Minibinder substitutions against a phage tail protein from Oxalobacteraceae

The site on this phage tail protein mixes leucine, valine and phenylalanine side chains with asparagines and charged groups. A binder has to cover the nonpolar surface closely without stranding the polar groups around it. Nothing here comes from a binding experiment: all structures and outcomes are computed.

Target sequence, possibly a single domain of the protein: MTQKYKVKVSNTVLVPVQGTLADSDGQAQPFKIVLVCERLAAKQLRTAFNTLNVVDIPQFLTPLIKGWREQDLVLEQDGTPAEFCSEALEALFNIAGIPQLVFNTYNAESAAKAKN

Starting sequence of the 79-residue helical minibinder: SAEEEERRREIRKALEFFRGLLEAGYDEQEILEIIAEYLTKNGLIPMDIEDVRRRAEEDAEGARRWILEKVEEALRKVS

In silico complex, binder last:
């Protein structure tokens, strides 16, 4: 069956997360991460109530994050940025403050209506 | 009891999560219904789901702010 029309609705959002973290000397170092995410739909929220502990931000966000561009917090041993994978994402979420910052930024982007 | 204290803490965390969604601007009818169902099911704020649907259909942004007020009221009850 051939679809005659396609509704132009993007289910993907780019989530630019940025801020600063203190290095070992206490100096604020800037960072920026661009996450490739799915928009939150009611079905995904209801699934979180039935399957996952909704109060656990990393478990809520993980299935919504499909990749990243420009990630500089999780590094390989040689200092290069880690490629996106489940283990690297887990490492990212183990950085204090990062899960909450991603959550706030994701929701601001995901809740946004179409722009003019 | 320890069980009651843990349940109260879990409810507070869920309410804070919902407050975050509502503050971000989510106003889809079904999302608002999910939050209202949580408030009713846990004995926090009795909500009529048909009223939620009606308000969301008439004024999604207004319904969002109204549900946000209910979540904040529930947070005060479990504090």
């Amino acid at each position: 069956m051939t679809q005659k029309y396609k509704v132009k609705v993007s289910n993907t959002v780019l989530v630019p997360v940025q801020g600063t973290l203190a290095d070992s000397d206490g100096q604020a170092q800037p960072f920026k991460i661009v996450l490739v995410c799915e928009r939150l739909a009611a079905k995904q929220l209801r699934t979180a109530f039935n399957t996952l502990n909704v109060v656990d931000i990393p478990q809520f966000l993980t299935p919504l994050i499909k990749g990243w561009r420009e990630q500089d917090l999780v590094l390989e041993q040689d200092g290069t940025p880690a490629e996106f994978c489940s283990e690297a994402l887990e490492a990212l979420f183990n950085i204090a403050g990062i899960p909450q910052l991603v959550f706030n930024t994701y929701n601001a982007e995901s809740a946004a209506k179409a722009k003019n | 009891s320890a069980e009651e204290e843990e349940r109260r803490r879990e409810i507070r965390k869920a309410l804070e999560f919902f407050r975050g969604l509502l503050e971000a601007g989510y106003d889809e009818q079904e999302i608002l219904e999910i939050i209202a169902e949580y408030l009713t099911k846990n004995g926090l704020i009795p909500m009529d789901i048909e009223d939620v649907r009606r308000r969301a259909e008439e004024d999604a942004e207004g319904a969002r702010r109204w549900i946000l007020e209910k979540v904040e009221e529930a947070l005060r009850k479990v504090s």

The binder meets the site with helix 1, helix 2 and the loop between them. Substitutions always refer to the binder. Each candidate is made from and compared with the incumbent, the best design so far, which is initially the starting sequence.

Candidate 1. A24V+E30K. Binder A24, in helix 1, rests against target N107, and binder E30, in helix 2, against target A42. The pair makes for a much worse predicted binder and is dropped. The model cannot place it reliably, so there are no new contacts to read. Valine may crowd the asparagine, or the charge reversal may be unfavorable, but the two effects cannot be separated.

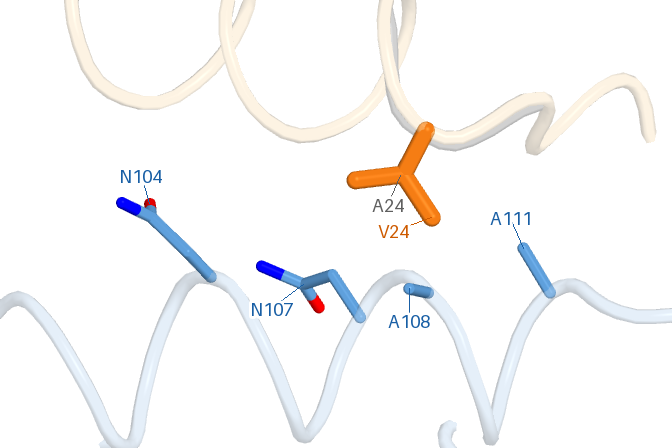
A24V overlaid on the earlier pose near target N107 and A111, with the old side chain gray, the new one orange and target residues blue. The close-ups each come from a single predicted structure, whose polar contacts are dashed; only those that persist from model to model count as bonds in the text.

Candidate 2. F18L+L21M. In helix 1, binder F18 lies against target F49, and binder L21 against target L45 and F103. The candidate is predicted to outperform the incumbent and replaces it. L18 keeps F49, while M21 keeps L45 but leaves F103. Binder F17 also loses target L45. A smaller side chain and a more flexible one may let the helix settle better, though the contacts show no obvious gain.

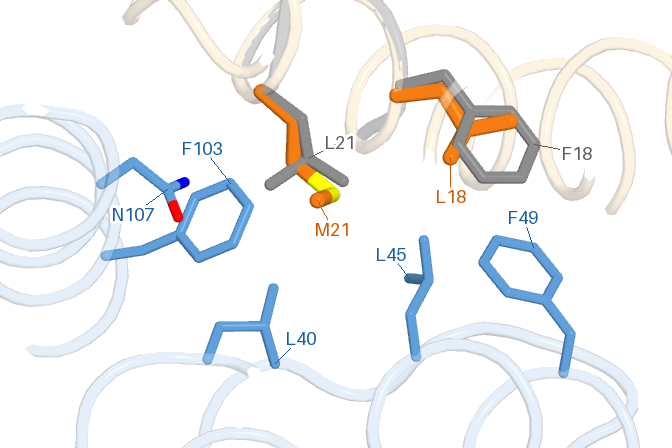
F18L and L21M with target L45, F49 and F103.

Candidate 3. E10A+G25Q+E30R. Binder E10, in helix 1, touches target V54, binder G25 in the loop grazes target A111, and binder E30 meets target A42. With these introduced, predicted affinity falls sharply, and the incumbent stays. No dependable pose emerges. Position 30 again turns positive, but removing the acid at 10 or a glycine that may help the loop turn could also be responsible.

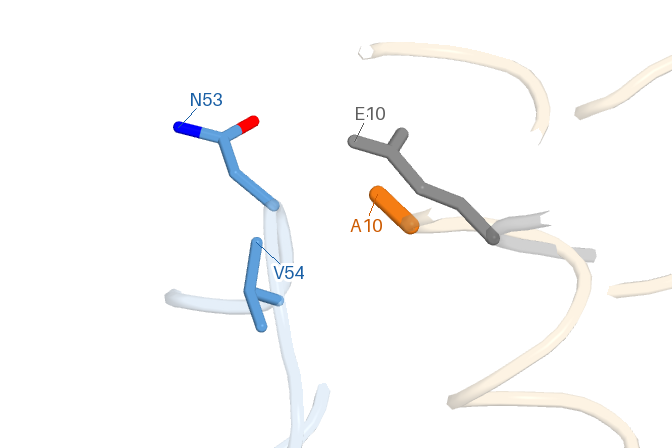
E10A beside target N53 and V54.

Candidate 4. M21Y+Y26I. Binder M21 contacts target L45. Binder Y26, in the loop, covers target L40, N107, S110 and A111, and hydrogen-bonds to N107 and S110. The predicted effect on binding is strongly negative, so neither is kept. The binder's position becomes uncertain. Tyrosine may be too bulky at 21, and isoleucine probably covers less than the ring it replaces at 26.

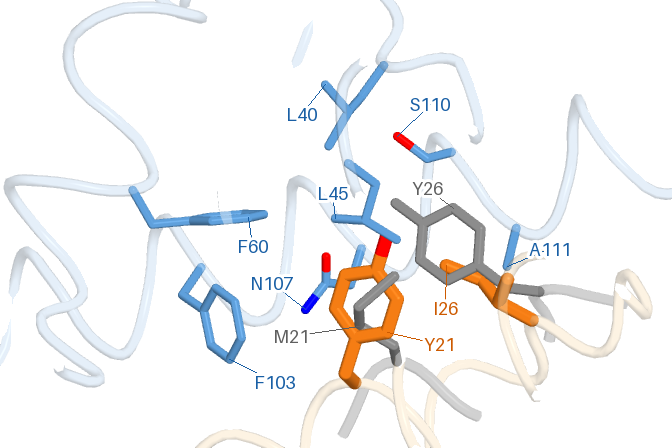
M21Y and Y26I among target L40, L45, F103, N107 and S110.

Candidate 5. E30I. The binder's glutamate sits against target A42. According to the structural model, the substitution greatly decreases binding, and it is discarded. I30 still touches A42, but neighboring binder I31 no longer does, a small change for so large a penalty. The acid may suit the positive charge of nearby target R46, which would also fit the lysine and arginine results, although no salt bridge from E30 is seen.

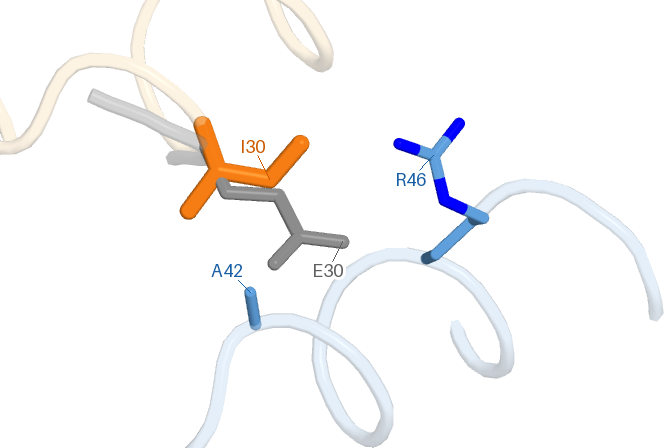
E30I next to target A42 and R46.

Candidate 6. E10T+K13W+Y26T. Binder E10 contacts target V54, which binder K13 only brushes, and binder Y26 spans target L40, N107, S110 and A111. Following these substitutions, the binder is expected to bind far less tightly, and the incumbent stands. The model finds no trustworthy placement. Threonine is probably too short to replace the ring at 26, though the helix 1 changes may share the blame.

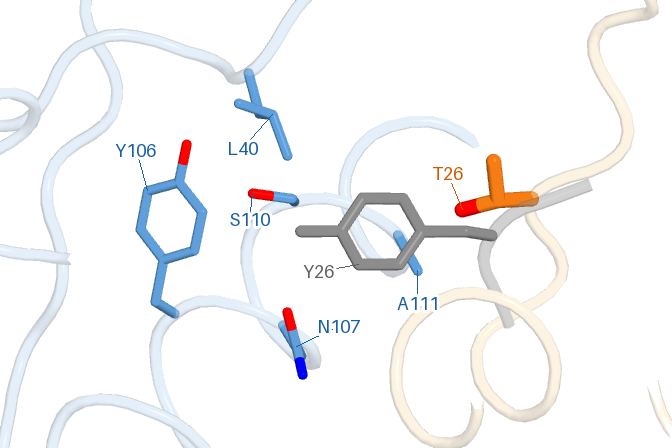
Y26T with target L40, N107, S110 and A111.

Candidate 7. F17I. Binder F17, in helix 1, sits among target F49, V55, I57, F60 and F103. Against the target, this makes for a better predicted binder, which becomes the incumbent. I17 keeps F49, I57, F60 and F103 and trades V55 for D56. Binder E10 moves from target V54 to V55, binder K13 also reaches V55, and binder M21 gains target L40. A compact aliphatic side chain seems to fit this phenylalanine-lined pocket better than another ring does.

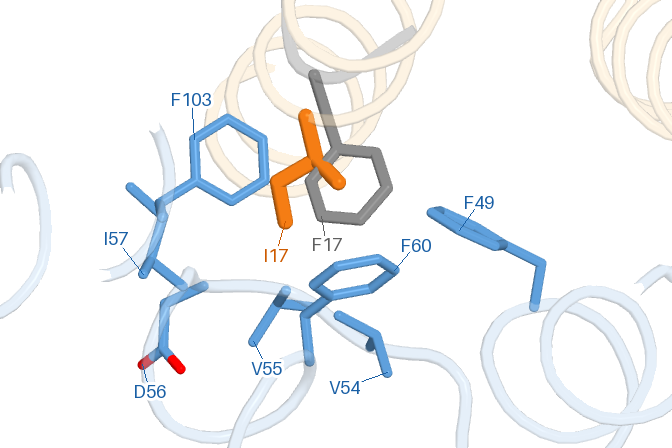
F17I among target F49, V55, D56, I57, F60 and F103.

Candidate 8. M21I+Y26F+G62A. Binder M21 now touches target L40, L45 and F60, and binder Y26 hydrogen-bonds to target N107 and S110. Binder G62, in helix 4, has no persistent target contact. The candidate outperforms the incumbent in the prediction, and all three substitutions carry forward. I21 keeps L40 and F60. F26 covers the same residues as tyrosine without the hydrogen bonds, suggesting that the ring matters more than the hydroxyl. Binder K41 gains a hydrogen bond to the backbone of target F49. A62 remains off the interface and may steady its helix, but no single substitution can be credited.

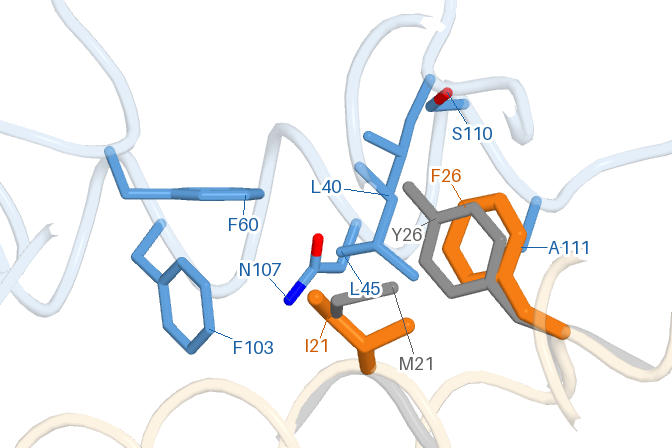
M21I and Y26F with target L40, L45, F60, N107 and S110.

Candidate 9. I17Y+K41S. Binder I17 fills the pocket between target F49, I57, F60 and F103. Binder K41, in helix 2, hydrogen-bonds to target N50 and the F49 backbone. With these introduced, computed affinity drops steeply, and the candidate is set aside. Y17 exchanges D56 and I57 for V55, and S41 makes no lasting contact. Binder E10, A14 and I21 lose target V55, F49 and L40 respectively, while binder I34 gains F49. The ring may displace helix 1, and serine is likely too short for lysine's bonds.

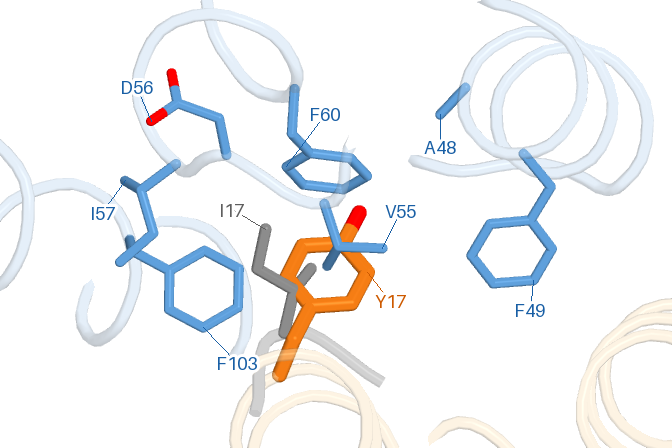
I17Y with target F49, V55, I57, F60 and F103.

Candidate 10. I17F+I34V. Binder I17 occupies the same pocket, and binder I34, in helix 2, lies on target A42, L45 and R46. The modelled effect on binding is negative, and both isoleucines stay. F17 gives up D56 and I57 for V55, and V34 trades A42 for F49. Binder E10, A14 and I21 lose the same partners as in candidate 9, though I21 gains target F103. The repeated pattern points to the ring at 17, while the share due to valine is unknown.

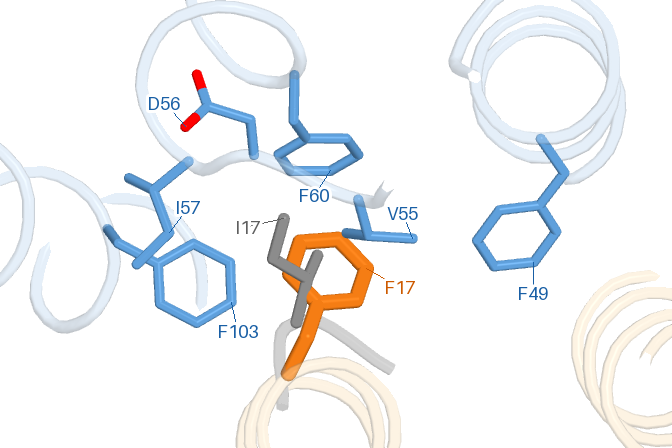
I17F with target F49, V55, D56, I57 and F103.

Candidate 11. E10I+I17W+E28M. Binder E10 touches target V55, binder I17 sits in the pocket, and binder E28 in the loop skims target A42. According to the model, the set decreases binding severely, so it is not adopted. The pose is unresolved. Tryptophan plausibly overfills a pocket that already prefers isoleucine to phenylalanine, but two acids disappear at the same time.

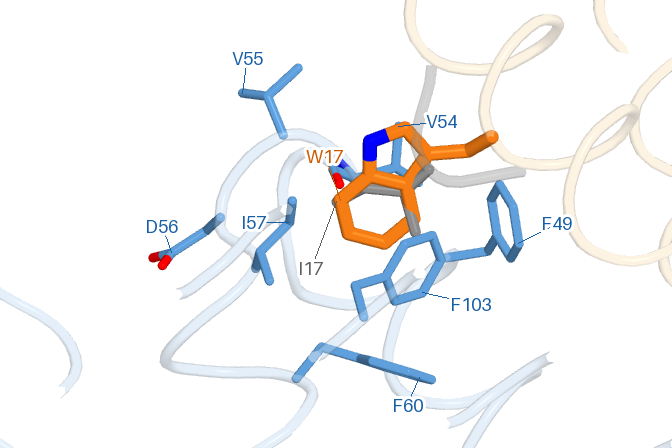
I17W among target F49, I57, F60 and F103.

Candidate 12. A24L+F26Y+I34L. Binder A24 meets target N107, binder F26 covers target L40, N107, S110 and A111, and binder I34 rests on target A42, L45 and R46. Following these changes, the binder is predicted to hold the target far less tightly, and the incumbent remains. The pose shifts: L24 and Y26 make only glancing contacts, and L34 lies on R46 and F49. Binder A14 and I17 lose target F49, and new contacts elsewhere do not compensate. Earlier incumbents accommodate tyrosine at 26, so the leucines are likelier causes, perhaps through crowding at 24.

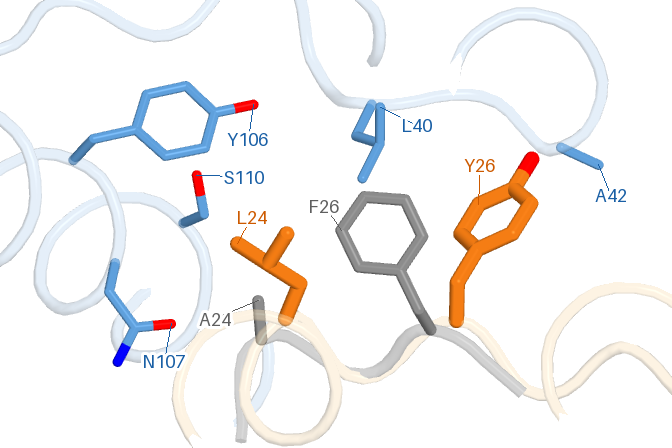
A24L and F26Y near target L40, N107 and S110, with the old binder superposed on the new pose.

Candidate 13. I17W+L18H+D27Q. Binder I17 and L18 both contact target F49, and binder D27 in the loop forms a salt bridge with target K113. The trio makes for a far worse binder in the model and is rejected. No reliable arrangement is found. Excess bulk at 17, a polar ring against F49 and the loss of a charge pair could each contribute.

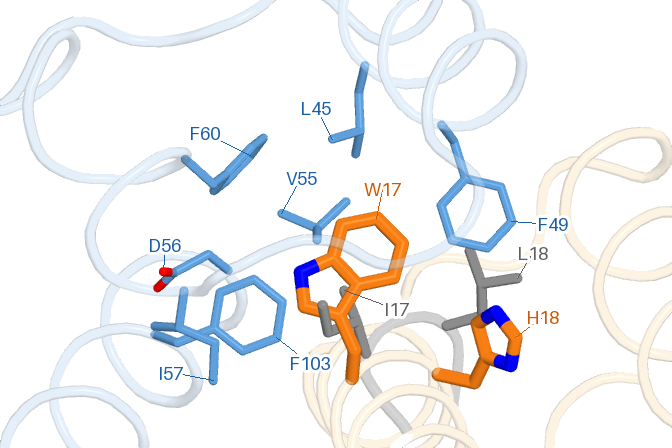
I17W and L18H with target L45, F49, I57 and F60.

Candidate 14. E10K+I17F+F26I. Binder E10 touches target V55, binder I17 fills the pocket, and binder F26 lies across target L40, N107, S110 and A111. The candidate is predicted to underperform the incumbent and is not retained. K10 just grazes target V54, F17 again loses D56 and I57, and I26 keeps only N107 and A111. Binder K13 gains a salt bridge to target D56, but binder A14, I21 and I31 lose target F49, F60 and L45 respectively. The poorer nonpolar fit appears to outweigh the new charge pair.

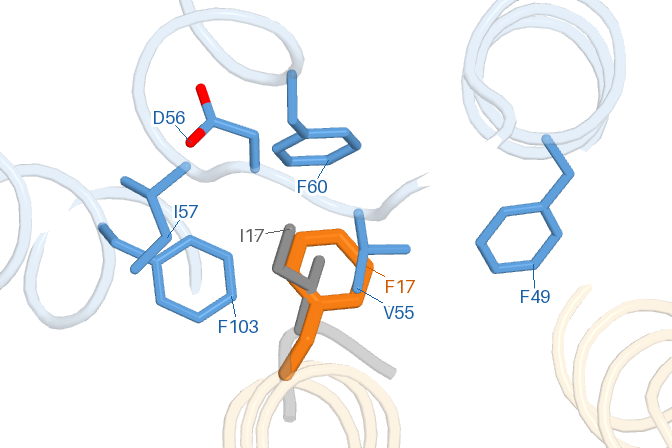
I17F beside target F49, V55, I57 and F60.

Candidate 15. G20Y. Binder G20, in helix 1, makes only marginal contact with target F103 and N107. With tyrosine introduced, predicted affinity falls, and glycine stays. Y20 does lie against F103, and no other contacts are lost, so the contacts leave the decline unexplained. There may be too little room for a ring to sit comfortably.

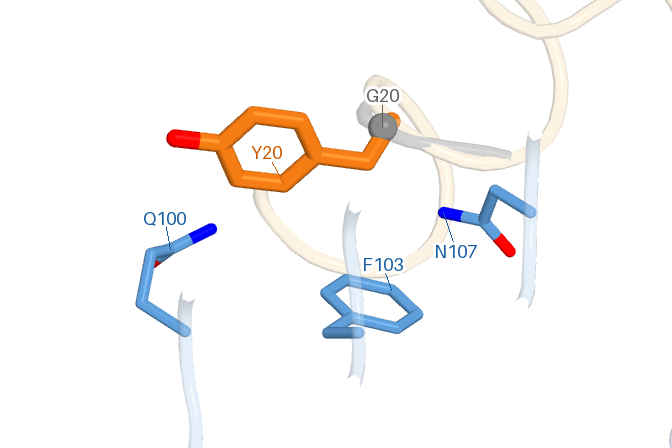
G20Y near target Q100, F103 and N107.

Candidate 16. E10D+I17M+I21V. Binder E10 touches target V55, binder I17 sits in the pocket, and binder I21 contacts target L40 and F60. The predicted effect on binding is about neutral, so the incumbent is kept. D10 retains V55, M17 adds target V54 and V55 to isoleucine's partners, and V21 loses F60. These conservative changes may each be tolerated, or a gain at 17 may offset a loss at 21.

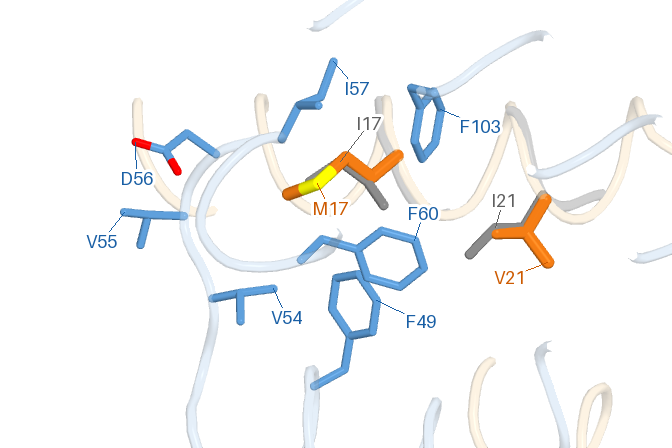
I17M and I21V with target F49, V54, V55, I57 and F60.

The best design overall is candidate 8, which differs from the start by F17I+F18L+L21I+Y26F+G62A. It is predicted to bind far better than the starting design, and its modelled interface is well defined.

Final sequence: SAEEEERRREIRKALEILRGILEAGFDEQEILEIIAEYLTKNGLIPMDIEDVRRRAEEDAEAARRWILEKVEEALRKVS

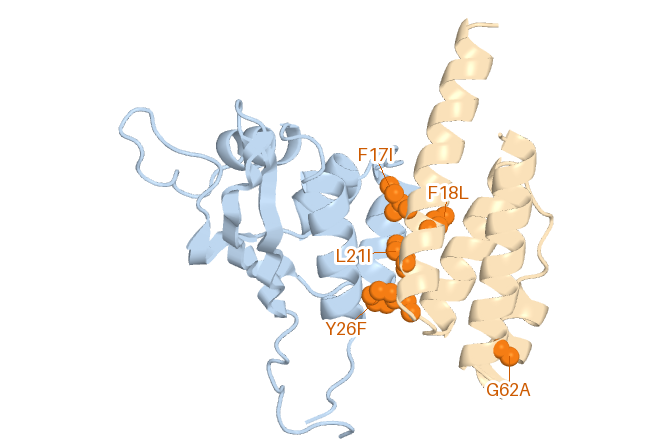
The final complex, with the target pale blue, the binder pale orange and the side chains that differ from the start as orange spheres.

The predictions favor a closely fitted aliphatic face on binder helix 1. Position 17 does best with isoleucine in the pocket of target F49, I57, F60 and F103, and methionine appears tolerated. Leucine at 18 covers target F49, and isoleucine at 21 covers target L40 and F60. In the loop, position 26 favors a ring across target L40, N107, S110 and A111, with no apparent need for a hydroxyl. On helix 2, binder I31 and I34 cover target A42 and L45, and binder Y38 covers target F49.

Around this core, the favored design keeps binder D27 paired with target K113, binder E37 with target R46, and binder K41 bonded to target N50 and the F49 backbone. The predictions argue against aromatics at 17, tyrosine at 20 and replacing the glutamate at 30, each supported by a single-substitution comparison. Enlarging binder A24, removing the acid at 10 and losing the ring at 26 also look unfavorable, though that evidence comes only from combined substitutions.